The target is a DUF4288 domain-containing protein from an unclassified Caudoviricetes virus, and the sequence may cover just one domain of it.

Target sequence: MGWSIALIQNTVVVPEEERMAVAKKLIKVTDKFWDVDETISGVDAMNVVFYGGKLEFDGDDMEHMDYVTGNDEACAALAAAGATGRLTFGSLEGDNRGTFWGVEFASGHYRRLRATTADINWNIGTSIPA

The site is a patch of helices and loops, running mainly from target I27 to E63, that mixes acidic and hydrophobic side chains. The binder is a 123-residue nanobody, numbered sequentially rather than by an antibody scheme.

Starting sequence: QVQLVETGGGLVQAGGSLRLSCVASGGSYIILKMGWFRQAPGKERDFVAGIIIKRGVTYYQDSVKGRFTISRDNAKNTVYLQMNSLKPEDTAVYYCKARLRSDSNPHDYSDVWGRGTLVTVSS

Predicted starting complex, target first:
């Protein structure tokens, strides 16, 4: 059974002064955390959602981060907090293999990204004789 | 299958301390995080403290932060909850919870609960 997804890019950063508030919002709106709500301290929420200033929600489980890309409330909260960068995934198996998707944040906005294997632009190497 | 066993509960006077332990055993999977929840009579089960195993990041309900400390011993597959400055409102059954991920299907995760250990704080 293969609904394997892979993290392709994660360059999303949020200004330091906004991380605490947006982390609490993300925990609430994604509902991927153990019934934790606004009673978690802002510092703890920030440490759960971010690692080294980068978005790394719920440790390193990449399907939890994909829940962010599909959640308009989460994406809007990140955009409003001044997030920049990309969070993108690809499907490795199954009916959706060779598809890629994600979100890009810039200038207080977000936009959804899509690609398929048809969008690949190969760099052609030198020919090697037999 | 993974089993969680809590120990360390008991009766203690207000202001006292207790240390709860949760030992995970059995099965073959990845433990993503472990934590403690509590349920007082007539109330819903509430989050208390958690730890993300891979990063060692800890997080707490506001009402226990500064008084309770969660820690781990990976060699023993054990998570601890050190409870200091206990108050009567901390009286509850304390449950250990683990979130697991399957090695064979990264989209397949599950939660496992222990049976609970009673903590009673008298005034």
């Amino acid at each position: 059974m293969g609904w394997s997804i892979a993290l392709i890019q994660n360059t999303v950063v949020v200004p330091e002064e906004e991380r605490m508030a947006v982390a609490k919002k993300l925990i609430k709106v994604t509902d991927k955390f153990w019934d934790v709500d606004e009673t978690i301290s802002g510092v703890d929420a920030m440490n759960v959602v971010f690692y080294g200033g980068k978005l790394e929600f719920d440790g390193d489980d990449m399907e939890h981060m994909d829940y962010v890309t599909g959640n308009d409330e989460a994406c809007a909260a990140l955009a409003a907090a001044g997030a920049t960068g990309r969070l993108t995934f690809g499907s490795l198996e199954g009916d959706n293999r060779g598809t890629f998707w994600g979100v890009e944040f810039a200038s207080g906005h977000y936009r959804r990204l899509r690609a398929t294997t048809a969008d690949i632009n190969w760099n052609i190497g030198t020919s090697i004789p037999a | 299958q993974v089993q969680l066993v809590e120990t360390g509960g008991g009766l203690v006077q207000a202001g006292g301390s207790l240390r709860l332990s949760c030992v995970a055993s059995g099965g073959s999977y990845i433990i993503l995080k472990m934590g403690w929840f509590r349920q007082a009579p007539g109330k819903e089960r509430d989050f208390v403290a958690g730890i993300i195993i891979k990063r060692g990041v800890t997080y707490y309900q506001d009402s226990v932060k500064g008084r309770f400390t969660i820690s781990r011993d990976n060699a023993k597959n054990t998570v601890y909850l050190q409870m200091n400055s206990l108050k009567p409102e901390d009286t509850a059954v304390y449950y250990c919870k683990a979130r697991l991920r399957s090695d064979s299907n990264p989209h397949d995760y599950s939660d496992v609960w222990g049976r609970g250990t009673l903590v009673t704080v008298s005034s």

All structures and binding effects here are computed, not measured, so they may be mistaken. Each mutant makes one change to the template, meaning the best design so far. Initially that is the starting nanobody, which the calculation cannot place reliably on the target.

The first change is I52→H in CDR2, where the isoleucine has no contacts that can be assigned. Predicted binding is reduced. The histidine mutant has no dependable pose either, so there is no structural explanation to offer.

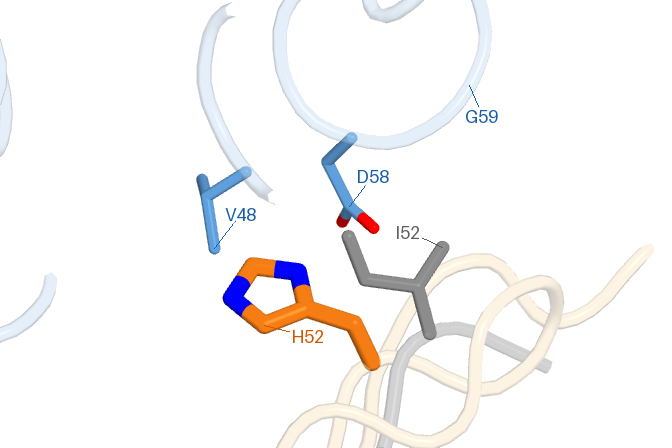
I52→H near target V48, D58 and G59, with the old side chain in gray, the new one in orange and the target's residues in blue. In every panel, a dashed line is a polar contact in that particular model; a bond that most other predictions lack is treated as absent in the text.

Also in CDR2, R55→I replaces an arginine whose partners are equally unknown. This mutant scores below the template. Its placement stays uncertain, so a cost of removing positive charge near an acidic surface is only a guess.

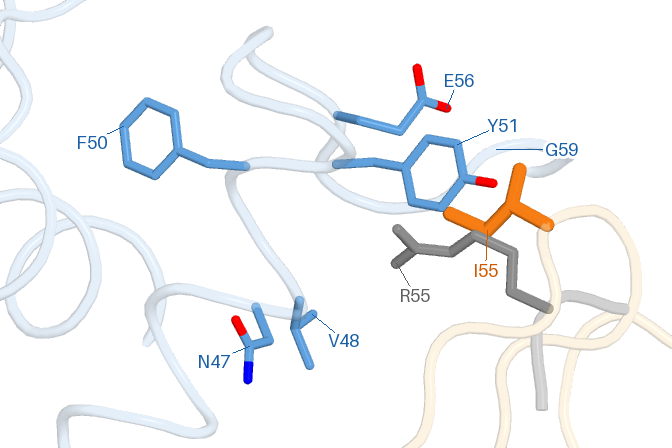
R55→I near target N47, V48, F50, Y51 and E56.

I52→Y puts a large aromatic ring in place of the still unplaced CDR2 isoleucine. Predicted binding is greatly improved, and this becomes the template. The nanobody now has a defined pose, with Y52 hydrogen bonding to target D31 and resting against target V48 and D58. Tyrosine probably fits because it combines a broad packing surface with a hydroxyl that reaches the carboxylate.

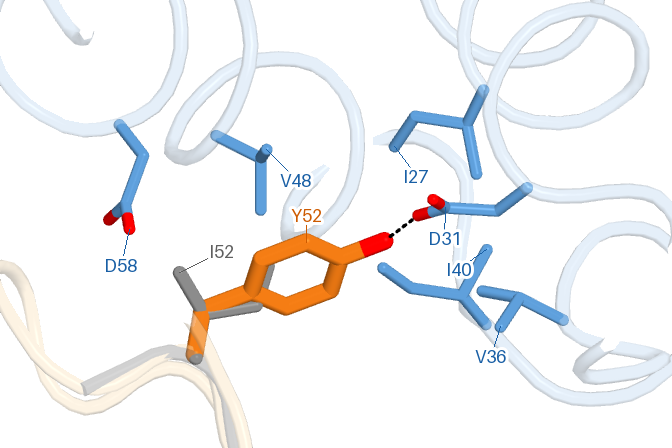
I52→Y with target I27, D31, V48 and D58, the old binder overlaid on the new pose.

In CDR1, I30→R changes a residue that makes no consistent contact with the target. Predicted binding is essentially unchanged, and the template stays. R30 forms a salt bridge with target D61, while binder Y59 loses its packing on target T39. The two may offset each other, or the salt bridge may be worth little in competition with water.

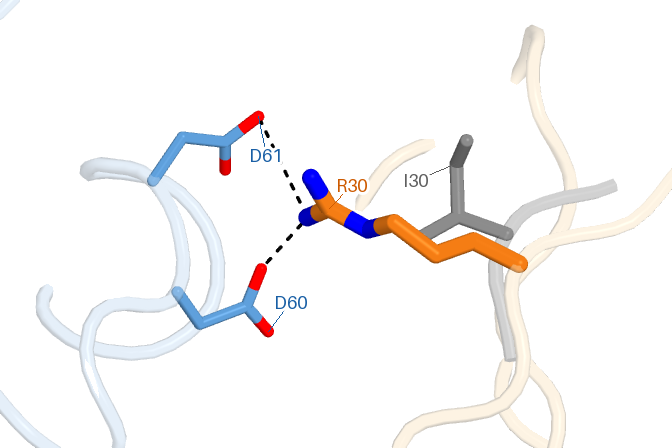
I30→R with target D60 and D61.

H107→S shortens a CDR3 residue that hydrogen bonds to target D66 and lies against target W101. The mutant scores about level with the template and is not kept. The serine only grazes target I5, and binder R99 loses a hydrogen bond to the backbone of target T30. The histidine's contacts apparently contribute little.

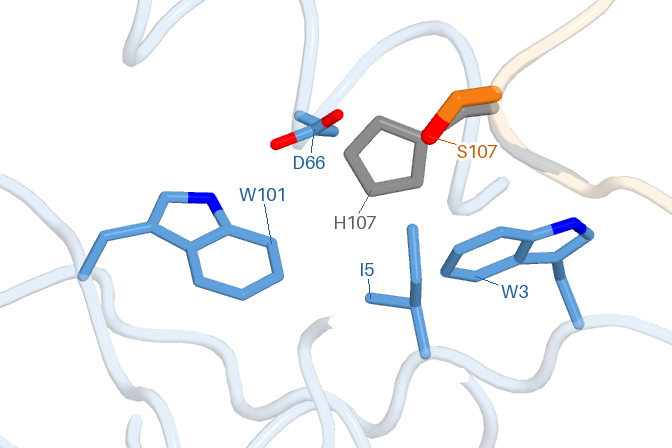
H107→S with target W3, I5, D66 and W101.

K54→S removes a CDR2 lysine that leans on target D58 and pairs with target D60. The calculation disfavors it. S54 makes a backbone hydrogen bond to target D58. Binder R55 gains a salt bridge to that aspartate and binder Y109 bonds to target D61, but binder R55, R99 and R101 each give up a contact. A long, positive side chain likely suits this acidic loop better than a short, neutral one.

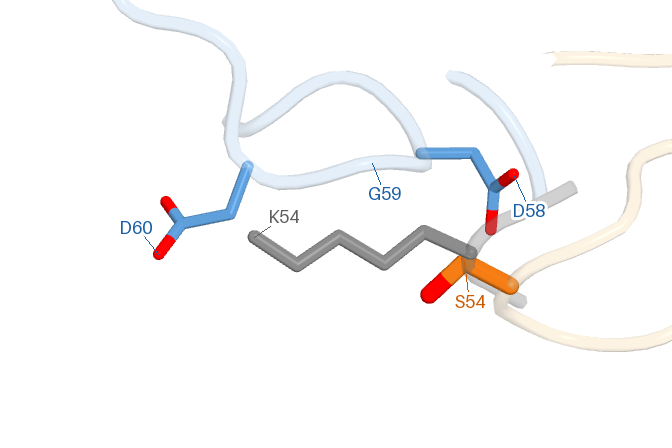
K54→S with target D58, G59 and D60.

D108→G strips the side chain from a CDR3 aspartate with no lasting target contact. Predicted binding is weaker. The glycine backbone hydrogen bonds to target E63, but binder H107 loses its bond to target D66, and binder R55 loses its links to target E56 and the F50 backbone. The aspartate may help shape the loop, which glycine would loosen.

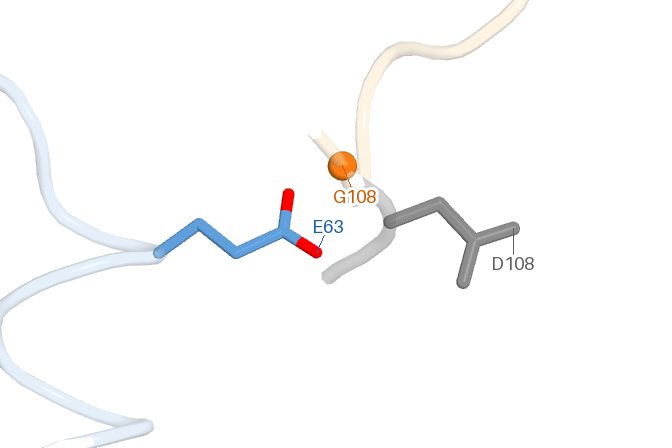
D108→G with target E63.

Its neighbor, binder Y109, rests against target E63, and Y109→K swaps that ring for a positive charge. The calculation has no real preference, so tyrosine stays. The lysine finds no stable partner, while binder K54 loses its packing on target D58 and binder R55 its bond to the target F50 backbone. Putting a cation near an acid evidently does not guarantee a salt bridge.

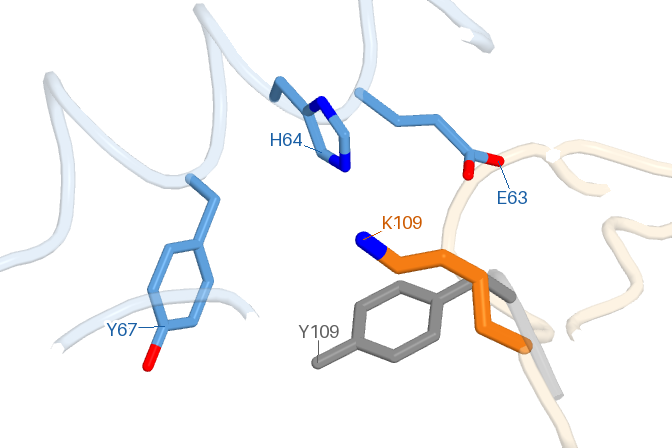
Y109→K with target E63, H64 and Y67.

L100→Y enlarges a CDR3 residue that does not regularly touch the target. Predicted binding is about the same, and the change is dropped. The tyrosine does not engage the target either, which probably explains the result. Binder R55 again loses its bond to the target F50 backbone, so that bond looks dispensable.

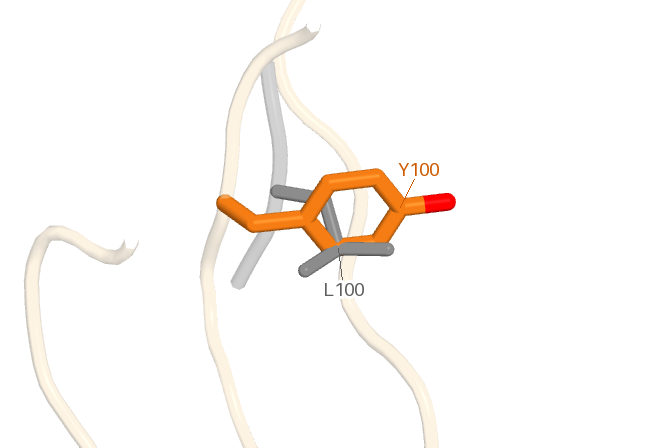
L100→Y, with no target residue close enough to draw.

Back in CDR2, Y59→L replaces a tyrosine lying against target V36, T39 and I40. This mutant scores far above the template and takes its place, carrying Y52 along. The pose shifts, and L59 nestles among target I27, W34, I40, D44, A45 and V48. Binder K33 now meets target F33, and framework F47 moves from target T39 to W34 and I40, although binder K54 and R55 each lose a contact. The likely reason is that a compact, branched hydrocarbon enters a mostly hydrophobic pocket that tyrosine fits poorly, letting its neighbors settle in too.

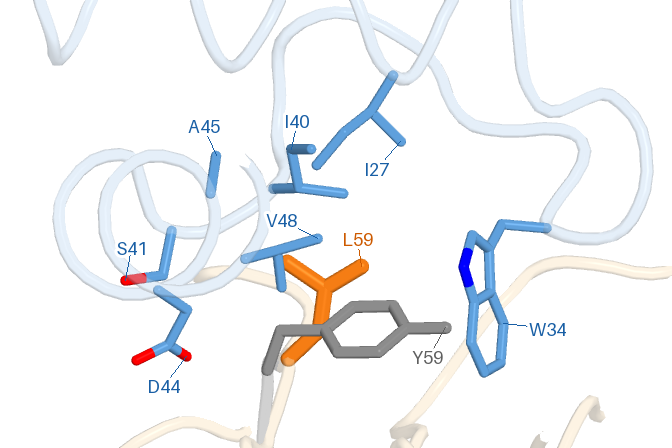
Y59→L with target I27, W34, I40, D44, A45 and V48, the old binder overlaid on the new pose.

L59→H puts a polar ring where leucine touches that whole pocket. Predicted binding is much weaker. H59 keeps only target W34 and I40. Framework F47 loses target I40, and the backbone of framework Y60 loses its hydrogen bonds to target S41 and D44. New contacts from binder V57 and Y109 do not compensate. A flat, polar ring is probably both the wrong shape and costly to bury here.

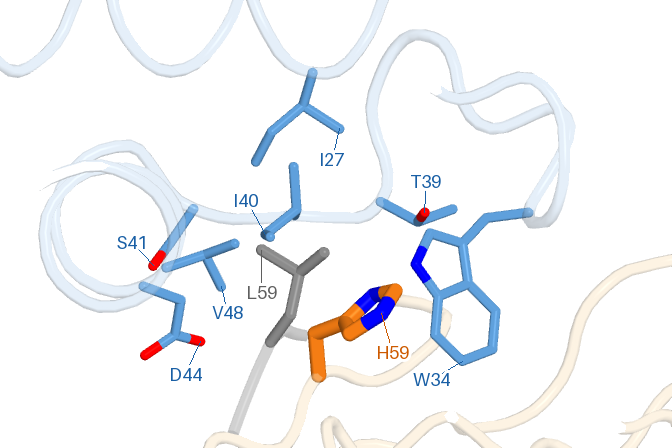
L59→H with target I27, W34, I40, S41, D44 and V48.

R55→S trims an arginine that now lies along target Y51 and D58, holding the latter by a salt bridge and a backbone hydrogen bond. The calculation strongly disfavors this mutant. Serine still touches target Y51 and hydrogen bonds to target D58, but the salt bridge is gone and the pose moves. Binder V57 and H107 pick up contacts, while binder F37, F47 and L59 lose target W34, I40 and I27, respectively. Arginine's reach and charge seem to help keep the hydrophobic contacts aligned.

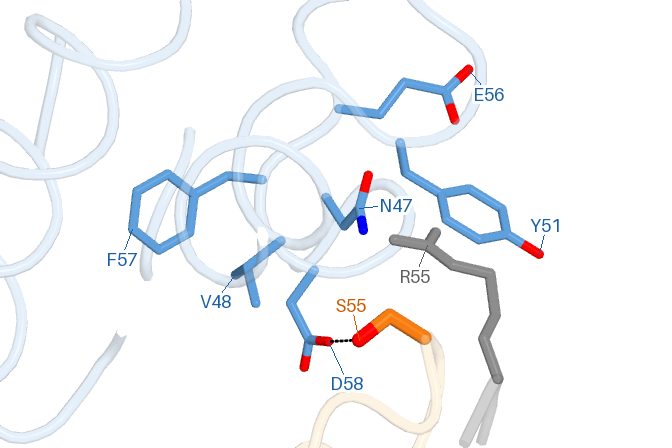
R55→S with target N47, V48, Y51, E56 and D58.

L59→M keeps position 59 hydrophobic but unbranches the side chain that sits between target I27, W34, I40, D44, A45 and V48. It scores below the template. Methionine retains target W34, D44 and V48 but misses I27, I40 and A45, despite a new bond elsewhere from binder D62 to the target S41 backbone. Taken with tyrosine and histidine, this suggests that the pocket selects for shape as well as hydrophobicity.

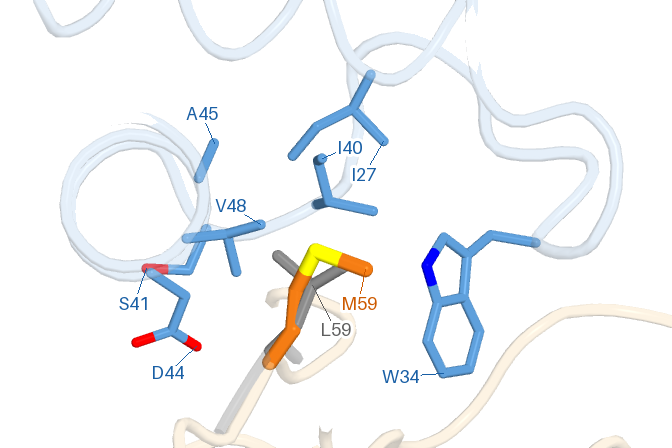
L59→M with target I27, W34, I40, D44, A45 and V48.

In the current pose, binder H107 touches target W3 and hydrogen bonds to target E63, and H107→A cuts it back to a methyl group. Predicted binding hardly moves, and the template is retained. Alanine has no persistent contact at all. As with serine, the histidine's interactions appear to be expendable.

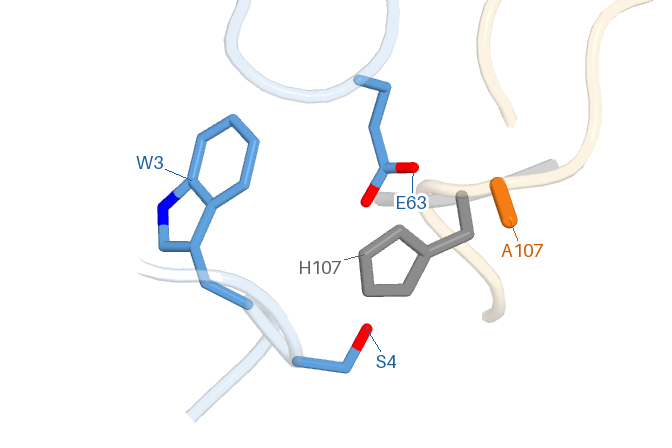
H107→A with target W3, S4 and E63.

Y52→H substitutes a smaller ring for the tyrosine, which hydrogen bonds to target D31 and W34 and sits against target W34, V48 and D58. Predicted binding is sharply reduced. The nanobody can no longer be placed reliably, even with L59 present. Histidine is presumably too short to bridge these partners, consistent with its result in the starting design.

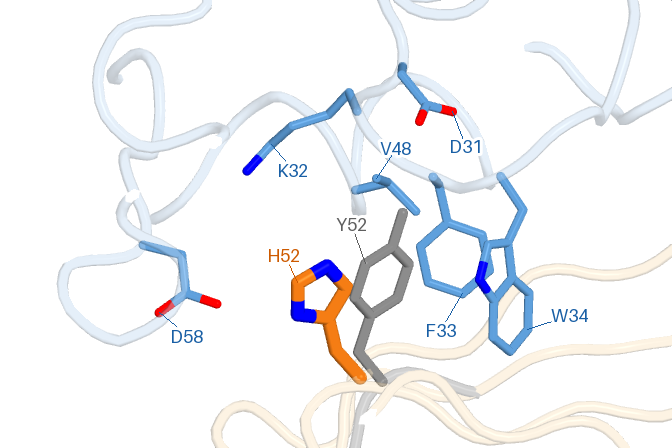
Y52→H with target D31, F33, W34, V48 and D58.

V57→T exchanges a methyl for a hydroxyl on a CDR2 residue that touches target N47 and V48. The calculation favors it, and it joins Y52 and L59 in the template. T57 keeps both contacts and adds target D58, through packing and both side-chain and backbone hydrogen bonds. Binder R55 trades its salt bridge with that aspartate for hydrogen bonds to the backbones of target N47, V48 and E56. Threonine probably works by preserving valine's shape while offering the carboxylate a partner. The trade also suggests that R55 supplies more than one particular salt bridge.

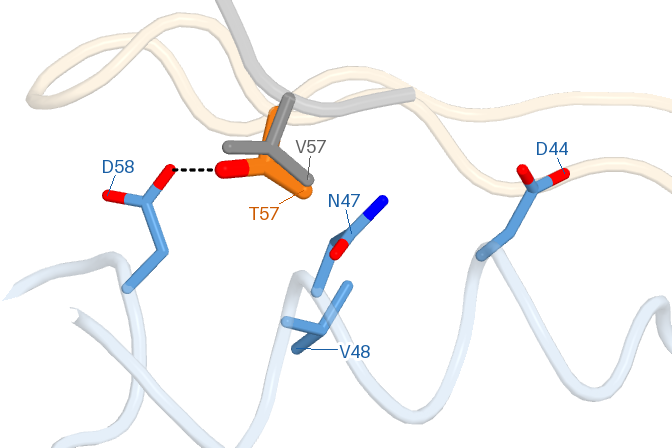
V57→T with target D44, N47, V48 and D58.

S104→T adds a methyl to a CDR3 serine that makes no regular target contact. Predicted binding is effectively unchanged, so serine stays. The threonine also remains clear of the target. Binder K54 and Y109 lose polar contacts with target D61 and D60, respectively, and each settles against the other aspartate, apparently at no net cost.

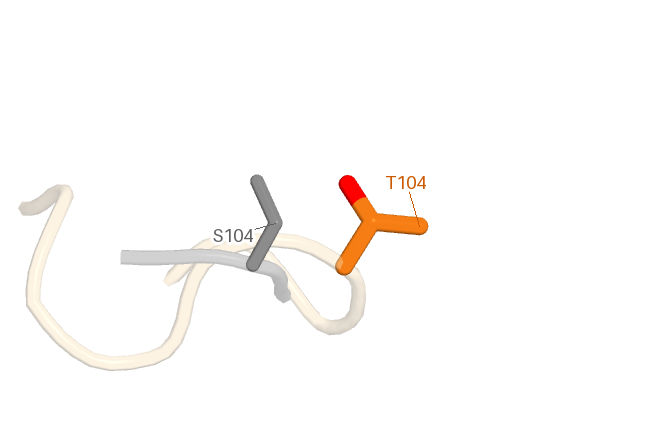
S104→T, with no target residue near enough to be shown.

The best design overall carries I52→Y, V57→T and Y59→L, all in CDR2. It scores far above the starting nanobody, and its interface is predicted with confidence.

Final sequence: QVQLVETGGGLVQAGGSLRLSCVASGGSYIILKMGWFRQAPGKERDFVAGIYIKRGTTLYQDSVKGRFTISRDNAKNTVYLQMNSLKPEDTAVYYCKARLRSDSNPHDYSDVWGRGTLVTVSS

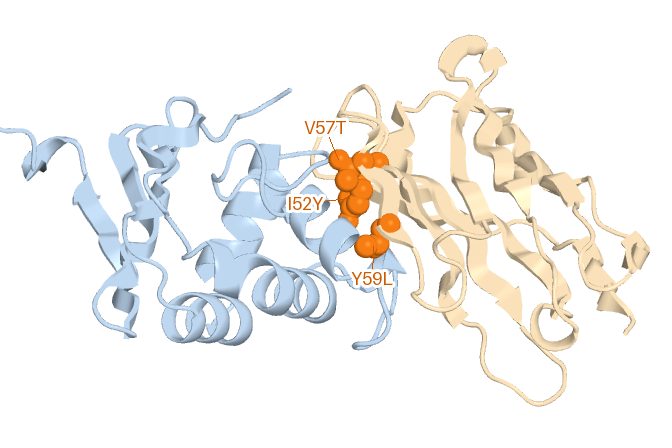
The final complex, with the target in pale blue, the binder in pale orange and the side chains that differ from the start as orange spheres.

For this target, the predictions favor an interface carried by CDR2. Binder position 52 wants tyrosine, which spans target W34, V48 and D58 and hydrogen bonds to target D31. Position 59 wants a branched hydrophobe, leucine being the best tried, for the pocket around target I27, W34 and I40. Position 57 prefers a small hydroxyl-bearing residue beside target D58. Lysine at 54 and arginine at 55 suit the acidic loop from target E56 to D61, with the arginine also bonding to target backbone. Framework F37 and F47 cover target W34, and binder K33, K97 and R99 contact target F33, though none of these is tested by a change.

The calculation argues against histidine at binder position 52, rings or methionine at 59, shorter neutral residues at 54 and 55, and glycine at 108. The changes tried at 30, 100, 104, 107 and 109 make little predicted difference, so extra positive charge alone is not expected to help, even on this acidic surface.